Biochemist: The serine that normally carries the phosphopantetheine arm in this protein family lies right in our site. The target is a phosphopantetheine-binding protein from Rhodococcus sp. BP22, and the binder is an antibody Fv.

The target sequence is PELGRKSEFRSPETVQQQKIADVFTELLDGRRIGIDESFFDLGGNSLVATRLVARVNAELGTGLRVLDLFEAPTIEELALRAESSEARGVRPVLGVVERPSVIPLS

The starting antibody is VH: QVQLQESGPGLVKPSETLSLTCTVSGGSLRNYRWSWIRQPPGKGLEWIGYILYRGYTNYNPSLKSRVTISVDTAKNQFSLNLNSVTAADTAVYYCARTPLSSRRRRLPGLPFDVWGQGTPVTVSS VL: DIVMTQSPLSLPVTPGEPASMSCRSSQSDPLLRLLLRPDWYLQKPGQSPQLLIYLTSNRASGVSDRFSGSGSGTNFTLKISRVEAEDVGVYYCMQNLEGPVTFGPGTKVDIK

Here is the predicted structure of the unmutated complex.
């Protein structure tokens, strides 16, 4: 089941999540954003994605790429991705195109 | 199962506002983008915009100055207002949904998996 | 805006024969071309569109295995292995990767 069945708004739970949430909020018109909501569902696009990744890298000292946002488009997921990027440097990235999955259509 | 049904006046006078409602039955408004899409007679499909359960909207830039999409969670409905209509706005109007790009889905660009039946709207004096 | 084009615009077919149609995107960004996975919809006469193929090549629930989708980058193809009378209608490709959502102009499939 999808975690999104939860009706609860999920606030940032770590300092890193809060920093990323602040960038999301700034770039997505000031709306309050749950950590499980996707950048792309909230009006993000490829141009804004480039700006977001640059800002997150600056704030957290990380090496995220734009593809990382497409693969990890929520605050929660991107924070985890950012930790890996900081700790291990740049890894080969398996993109969404290279790891297709069957999407349940209800 | 989930069904979408458009409703509203089929005839609208030029310069007035076109108002349509989509009623969602058999499912929740959560976890989907709720879109309006239109099709002029004999022509292709044009996406108008979507709304999320929490009220976030995203509109086609070509129509943004005239479009408002709203949601009524109590009635399980979402609505379209298109201002200042002209004959060019004559079309069949569809509501449709797309799954959210949540982390569990991870694939961008998800499809319109459920559509309403469509409601014809004519703009004429 | 990303322009989706389709060819042919009109495709007369004979039942029992294969049919093929294509969809092309104006997307120029190398990353977005890797991520582009259009959907295909069939609009039968007098009906609303229905999802046929999603994310380039996945058949929607209940769709015959006579339909297949393929492609990558900016070029995508929908094939019908053996056309049946109920396949008549307009086939639209659509991208929903970069806003606004855009549809191709459609390929109208008619029985000869």
């Amino acid at each position: 089941p999808e975690l999104g069945r939860k009706s609860e708004f999920r606030s940032p739970e770590t300092v890193q999540q809060q920093k990323i949430a602040d960038v999301f909020t700034e770039l997505l018109d000031g709306r309050r954003i749950g950590i499980d909501e996707s950048f792309f569902d909230l009006g993000g696009n490829s141009l804004v994605a480039t700006r977001l990744v640059a800002r997150v890298n600056a704030e957290l000292g990380t090496g995220l790429r734009v593809l990382d946002l497409f693969e990890a488009p929520t605050i929660e997921e991107l924070a985890l991705r950012a930790e890996s990027s900081e700790a291990r440097g740049v890894r080969p990235v398996l993109g969404v195109v290279e790891r297709p999955s069957v999407i349940p259509l209800s | 199962q989930v069904q979408l049904q458009e409703s509203g006046p089929g005839l609208v006078k030029p310069s007035e506002t076109l108002s349509l409602t989509c009623t969602v039955s058999g499912g929740s408004l959560r976890n989907y983008r709720w879109s309006w899409i239109r099709q002029p007679p004999g022509k292709g499909l044009e996406w108008i915009g979507y709304i999320l359960y929490r009220g976030y909207t995203n509109y086609n830039p070509s129509l943004k100055s005239r479009v408002t999409i709203s949601v009524d969670t109590a009635k399980n409905q979402f609505s379209l207002n298109l201002n200042s209509v002209t004959a060019a706005d004559t079309a069949v109007y569809y509501c449709a949904r797309t799954p959210l790009s949540s982390r569990r889905r991870r694939l961008p660009g998800l499809p319109f998996d459920v559509w309403g039946q469509g409601t014809p709207v004519t703009v004429s004096s | 805006d990303i322009v989706m084009t389709q060819s042919p615009l009109s495709l007369p077919v004979t039942p029992g024969e294969p049919a093929s149609m294509s969809c092309r995107s104006s997307q120029s960004d190398p990353l977005l071309r890797l991520l582009l996975r259009p959907d295909w919809y069939l609009q039968k006469p007098g009906q609303s569109p229905q999802l046929l193929i999603y994310l380039t090549s996945n058949r929607a629930s209940g769709v015959s295995d006579r339909f297949s989708g393929s492609g990558s980058g900016t070029n995508f193809t929908l094939k019908i292995s053996r056309v049946e009378a109920e396949d008549v209608g307009v086939y639209y490709c659509m991208q929903n990767l970069e806003g606004p959502v855009t549809f191709g102009p459609g390929t109208k499939v008619d029985i000869k």

Structural biologist: Every structure and outcome here is a computed prediction, with no assay behind it. H: and L: mark the antibody's heavy and light chains, and target residues have no prefix. Numbering runs sequentially along each chain, and the parent is the best design so far.

Biochemist: Rank the mutant with H:L107->I and L:L31->F against the parent.

Structural biologist: The parent is predicted to bind far more strongly. L:L31 in CDR-L1 rests on the hydrophobic patch of V66, L67 and F70, while H:L107 in CDR-H3 has no consistent contact. The mutant finds no reliable pose. Phenylalanine may be too bulky there, but either swap could be responsible.

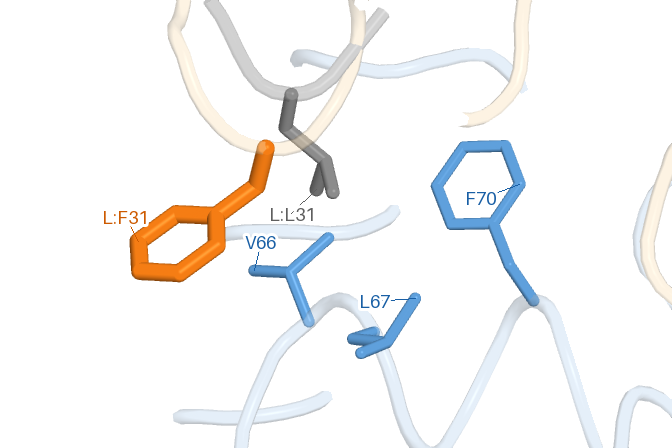
L:L31->F is shown with the old side chain gray, the new one orange, and target residues V66, L67 and F70 blue. Throughout, dashed lines are the polar contacts of just the one model drawn; a bond that most other predictions lack is treated as absent in the text.

Biochemist: Would H:Y56->S strengthen the grip?

Structural biologist: No, predicted binding stays roughly where it is, so we keep the parent. This CDR-H2 tyrosine lies against R31, L42 and G43 and hydrogen-bonds to the L42 backbone. Serine only grazes L42, but the pose shifts, H:Y50 bonds to the F40 backbone, and H:R106 no longer sits near the like-charged R81. Those changes may compensate.

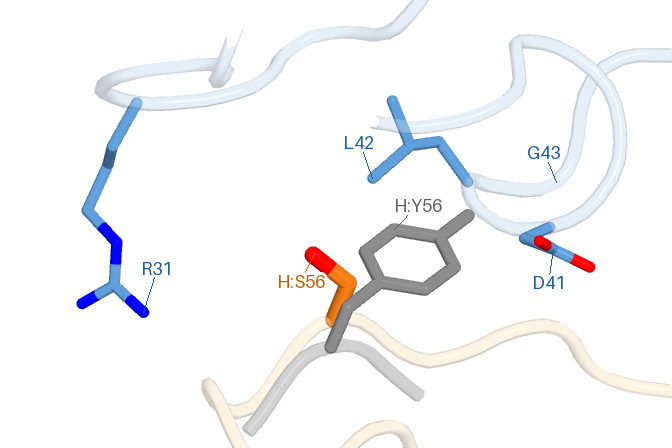
H:Y56->S is shown with target R31, D41, L42 and G43.

Biochemist: Does the antibody attach better after H:G55->N?

Structural biologist: No, it is modelled to attach far less well. This CDR-H2 glycine has no stable contact, and the mutant has no convincing pose, so contacts don't explain it. Perhaps the loop needs a backbone shape that glycine adopts more easily.

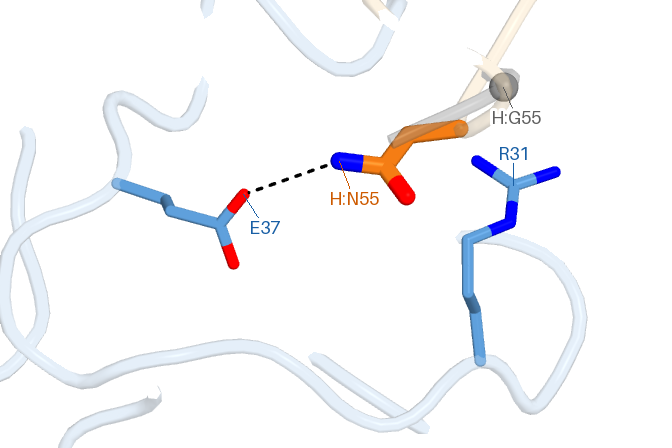
H:G55->N appears near target R31 and E37.

Biochemist: Any binding benefit from H:N31->T with H:R54->E?

Structural biologist: None, the pair is a large predicted liability, with no dependable pose. H:N31 in CDR-H1 makes no lasting contact, but H:R54 in CDR-H2 touches F9, bonds to the R32 backbone and forms a salt bridge with E37. Glutamate would plausibly repel E37, though the swaps aren't separated.

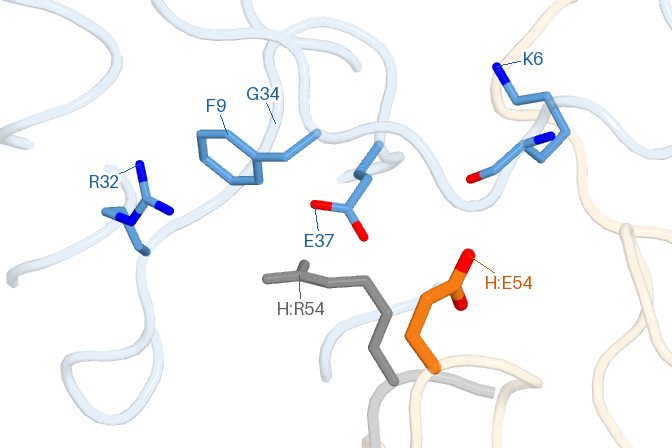
H:R54->E is drawn with target residues including F9, R32 and E37.

Biochemist: True or false: H:R103->G strengthens binding.

Structural biologist: True, predicted binding improves, and this mutant becomes the parent. The CDR-H3 arginine pairs with E76 and leans on E77, whereas glycine bonds to E77 through its own backbone. The pose shifts, and H:R106 is no longer close to R81. A more flexible loop and less repulsion may outweigh the lost salt bridge.

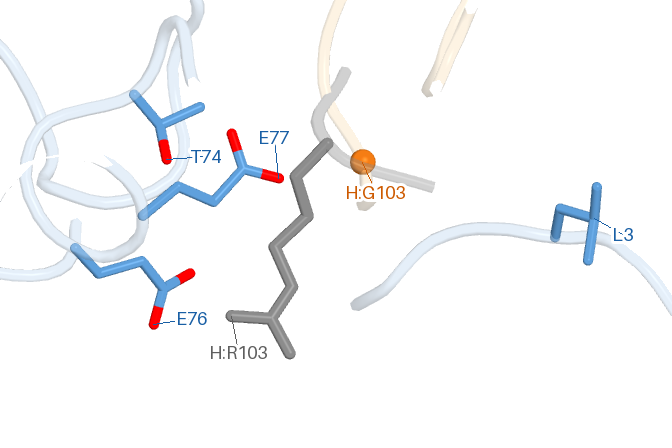
H:R103->G is shown with target L3, T74, E76 and E77.

Biochemist: Tell me what H:R104->D does to affinity.

Structural biologist: It sharply lowers the computed affinity. This neighbouring arginine only brushes E77. Aspartate holds no contact, and H:Y56 loses a bond to the G43 backbone. I suspect a negative charge is unwelcome near the acidic E76 and E77.

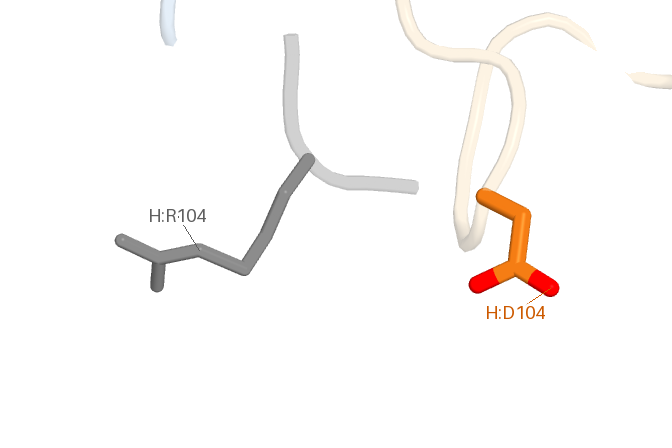
H:R104->D is shown with the parent laid onto the new pose and no target residue close enough to draw.

Biochemist: Which binds more strongly, the parent or the mutant with H:R30->Y and H:L52->N?

Structural biologist: The parent, by a wide predicted margin. In CDR-H1, H:R30 skims R5, K6 and S7, while tyrosine settles on R5. In CDR-H2, asparagine replaces leucine's packing against D41 with a bond to its backbone. The shifted pose adds a bond from H:Y53 to E37 but loses those from H:Y50 to D41 and H:Y56 to G43. That may be a poor trade, though neither swap can be singled out.

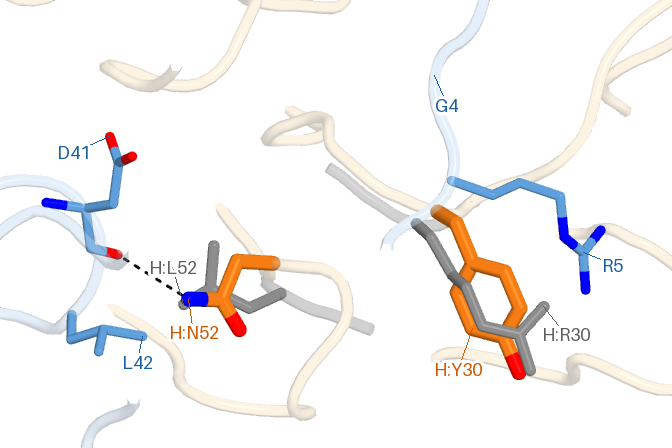
H:R30->Y and H:L52->N appear with target G4, R5, D41 and L42, with the parent laid onto the new pose.

Biochemist: Would L:L35->T tighten the grip?

Structural biologist: No, it greatly weakens the predicted grip. This CDR-L1 leucine sits against F70, while the smaller, more polar threonine keeps no contact. As the pose moves, H:L52 and H:R54 also lose packing on D41 and F9, despite gains elsewhere. Covering F70 probably helps anchor the antibody.

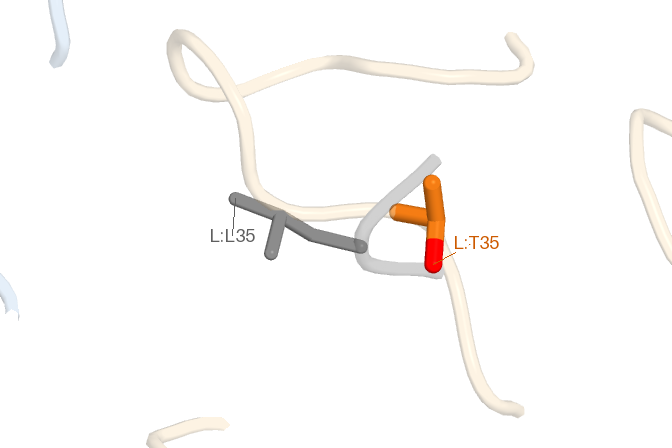
L:L35->T is shown with the parent laid onto the new pose and no target residue within drawing range.

Biochemist: Could you say whether it attaches better after L:E98->K?

Structural biologist: It is predicted to attach far less well. The CDR-L3 glutamate hydrogen-bonds to S46, and the lysine mutant cannot be placed with confidence. S46 lies at the start of a helix, where a negative hydrogen-bond acceptor probably fits better than a positive charge.

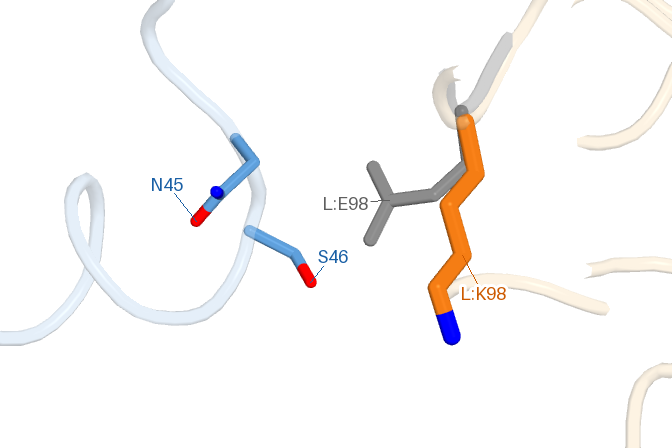
L:E98->K is laid onto the parent's pose beside target N45 and S46.

Biochemist: Any benefit from L:L32->Y?

Structural biologist: None, it's a predicted liability. This CDR-L1 leucine contacts S46 and F70. Tyrosine keeps both and adds bonds to the N45 and S46 backbone, but H:R54 and H:Y56 lose theirs to R32 and G43. Accommodating the larger ring may cost the heavy chain its fit.

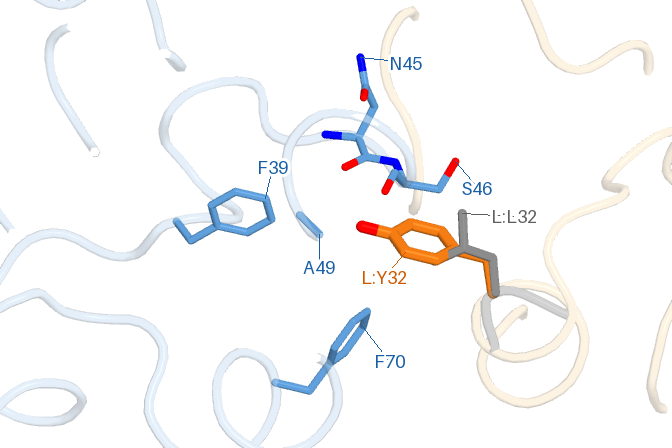
L:L32->Y is drawn with target residues including N45, S46 and F70.

Biochemist: True or false: H:S102->D strengthens binding.

Structural biologist: False, computed binding is essentially unchanged, and the parent stays. This CDR-H3 serine lightly touches D36, S38, D41 and T74, and aspartate has no regular partner. In the shifted pose H:S101 loses its bonds to D41, while H:R106 reaches the D36 backbone and H:P108 meets F40. The changes seem to cancel.

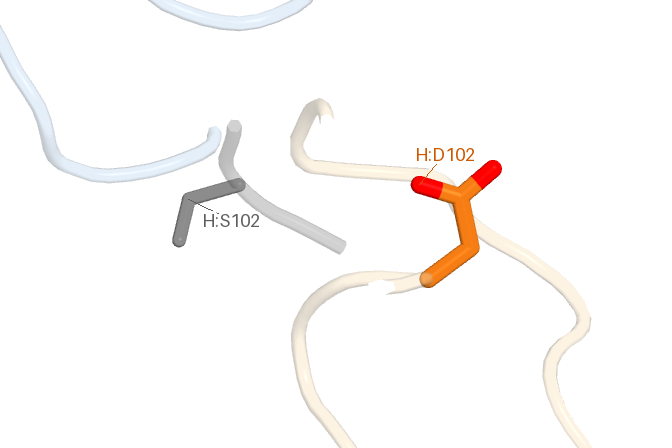
H:S102->D is shown with the parent laid onto the new pose and no target residue near enough to include.

Biochemist: What does L:L31->E do to affinity?

Structural biologist: It lowers the expected affinity. Leucine packs against V66 in this parent, whereas glutamate only grazes L67 in a shifted pose. A carboxylate is probably a poor match for that greasy surface.

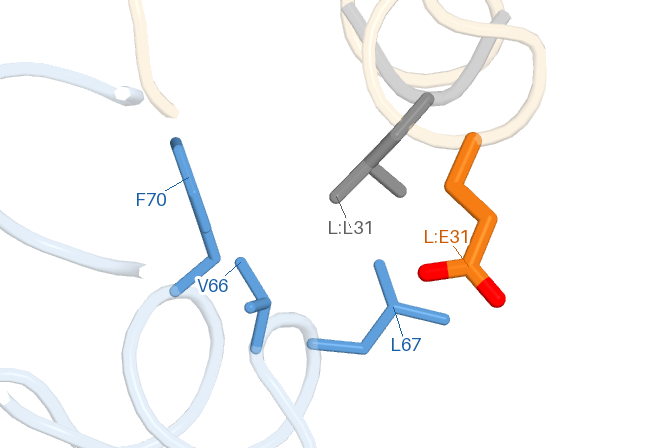
L:L31->E appears with target V66, L67 and F70.

Biochemist: Rank H:G103->R plus L:E98->G against the parent.

Structural biologist: The parent binds more strongly in the prediction. The restored arginine loses glycine's backbone bond to E77 and finds no stable partner. L:G98 gives up the S46 bond and merely brushes N45, and L:L32 slips off F70. Both swaps remove a hydrogen bond, so both may contribute.

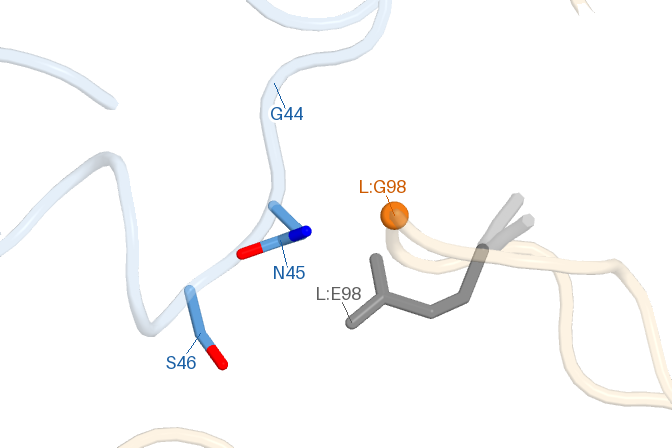
L:E98->G is shown with target G44, N45 and S46.

Biochemist: Would H:S28->G with H:R33->Y strengthen the grip?

Structural biologist: No, the modelled grip is far weaker, and no trustworthy pose emerges. Both lie in CDR-H1. H:S28 has no persistent contact, but H:R33 forms a salt bridge with D41 and bonds to the F40 backbone. Losing that charge pair is a plausible cause, though it isn't isolated.

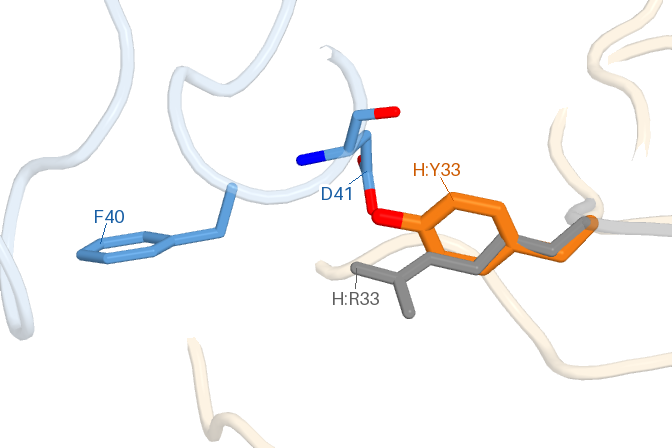
H:R33->Y is laid onto the parent's pose beside target F40 and D41.

Biochemist: Does it attach better after H:S101->Y and L:E98->D?

Structural biologist: Yes, it is predicted to attach better, and both swaps pass into the parent. Where glutamate bonds to the S46 side chain, the shorter aspartate also bonds to its backbone and packs against it. In CDR-H3, tyrosine gives up serine's bonds to D41 and just skims D36. The pose shifts, bringing H:R106 onto D36 and T74 and H:P108 onto F40, while H:R54 releases R32 and H:L100 leaves D41. The closer fit at S46 may help, but neither swap earns the credit alone.

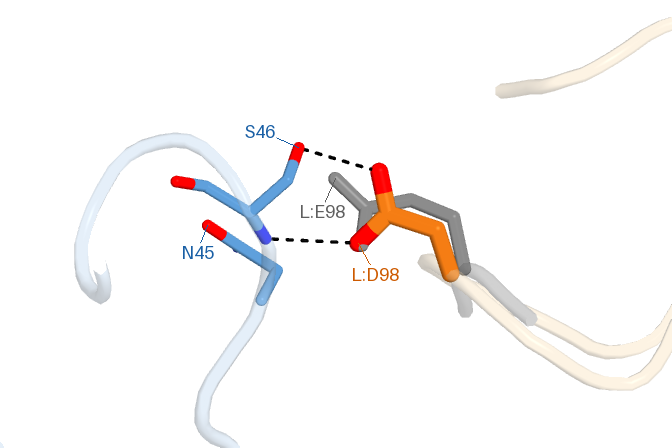
L:E98->D appears with target N45 and S46, with the previous parent laid onto the new pose.

Biochemist: Any binding benefit from L:L32->D?

Structural biologist: None, it's a severe predicted liability. Leucine's packing against S46 becomes a hydrogen bond, and L:D29 also bonds to S46 as the pose moves. As with tyrosine here, extra hydrogen bonds don't seem to replace leucine's fit, and burying another carboxylate near L:D98 may be costly.

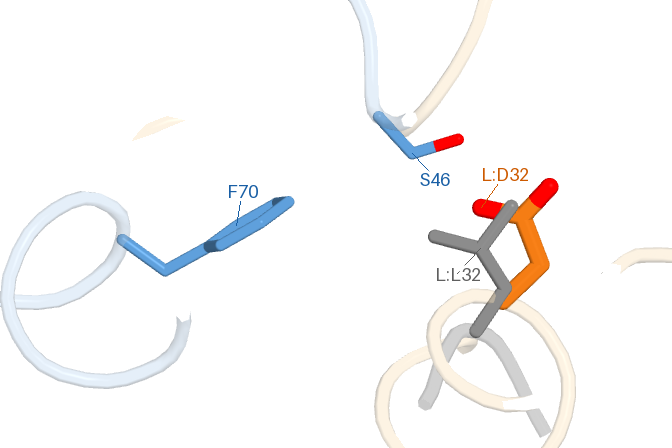
L:L32->D is shown with target S46 and F70.

Biochemist: True or false: H:Y50->K with H:S102->K strengthens binding.

Structural biologist: False, predicted binding gets much weaker. H:Y50 in CDR-H2 bonds to the D41 backbone, whereas lysine hardly reaches F40 and D41. H:S102 now rests on I103, a contact its lysine loses. The pose shifts, H:R33 loses its F40 bond, and H:R106 leaves D36 and T74. Added positive charge may unsettle these arginine-rich loops, through either swap.

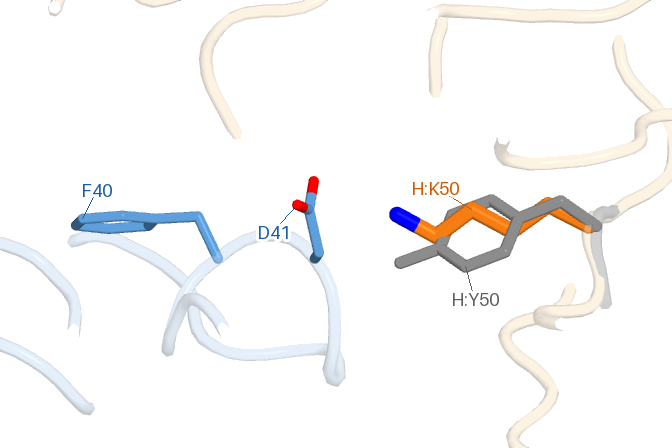
H:Y50->K appears with target F40 and D41, with the parent laid onto the new pose.

Biochemist: Which design is best overall?

Structural biologist: The one carrying H:R103->G, H:S101->Y and L:E98->D. It is predicted to bind far better than the start, with moderate confidence in its interface.

Its sequence is VH: QVQLQESGPGLVKPSETLSLTCTVSGGSLRNYRWSWIRQPPGKGLEWIGYILYRGYTNYNPSLKSRVTISVDTAKNQFSLNLNSVTAADTAVYYCARTPLYSGRRRLPGLPFDVWGQGTPVTVSS VL: DIVMTQSPLSLPVTPGEPASMSCRSSQSDPLLRLLLRPDWYLQKPGQSPQLLIYLTSNRASGVSDRFSGSGSGTNFTLKISRVEAEDVGVYYCMQNLDGPVTFGPGTKVDIK

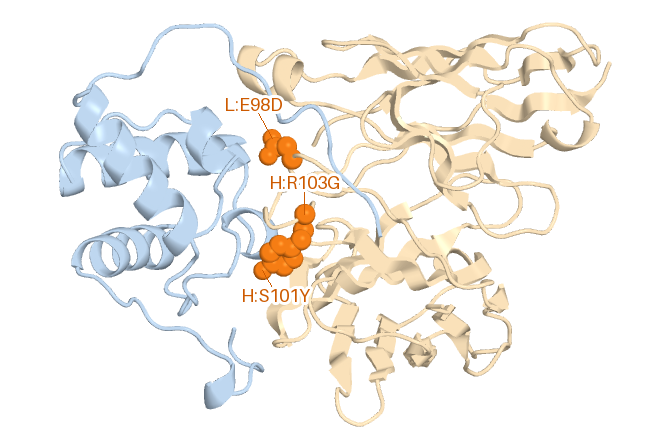
The whole complex shows the target in pale blue, the antibody in pale orange, and side chains that differ from the start as orange spheres.

Biochemist: So what does this target want from a binder?

Structural biologist: The predictions favor arginines facing its acids, with H:R33 and H:R106 at D41 and H:R54 at E37, supported by H:Y50 on the D41 backbone. They favor leucines at L:L31, L:L32 and L:L35, against V66, S46 and F70, and an acidic hydrogen-bond acceptor such as L:D98 at S46. Glycine is preferred at H:G55 and H:G103, perhaps for loop shape, while H:Y56 tolerates serine and H:S102 tolerates aspartate.

They argue against polar or bulkier replacements for those leucines, lysine facing S46, and acids in place of H:R104 or, probably, H:R54. They also give little reward for a new hydrogen bond that costs packing or bonds elsewhere.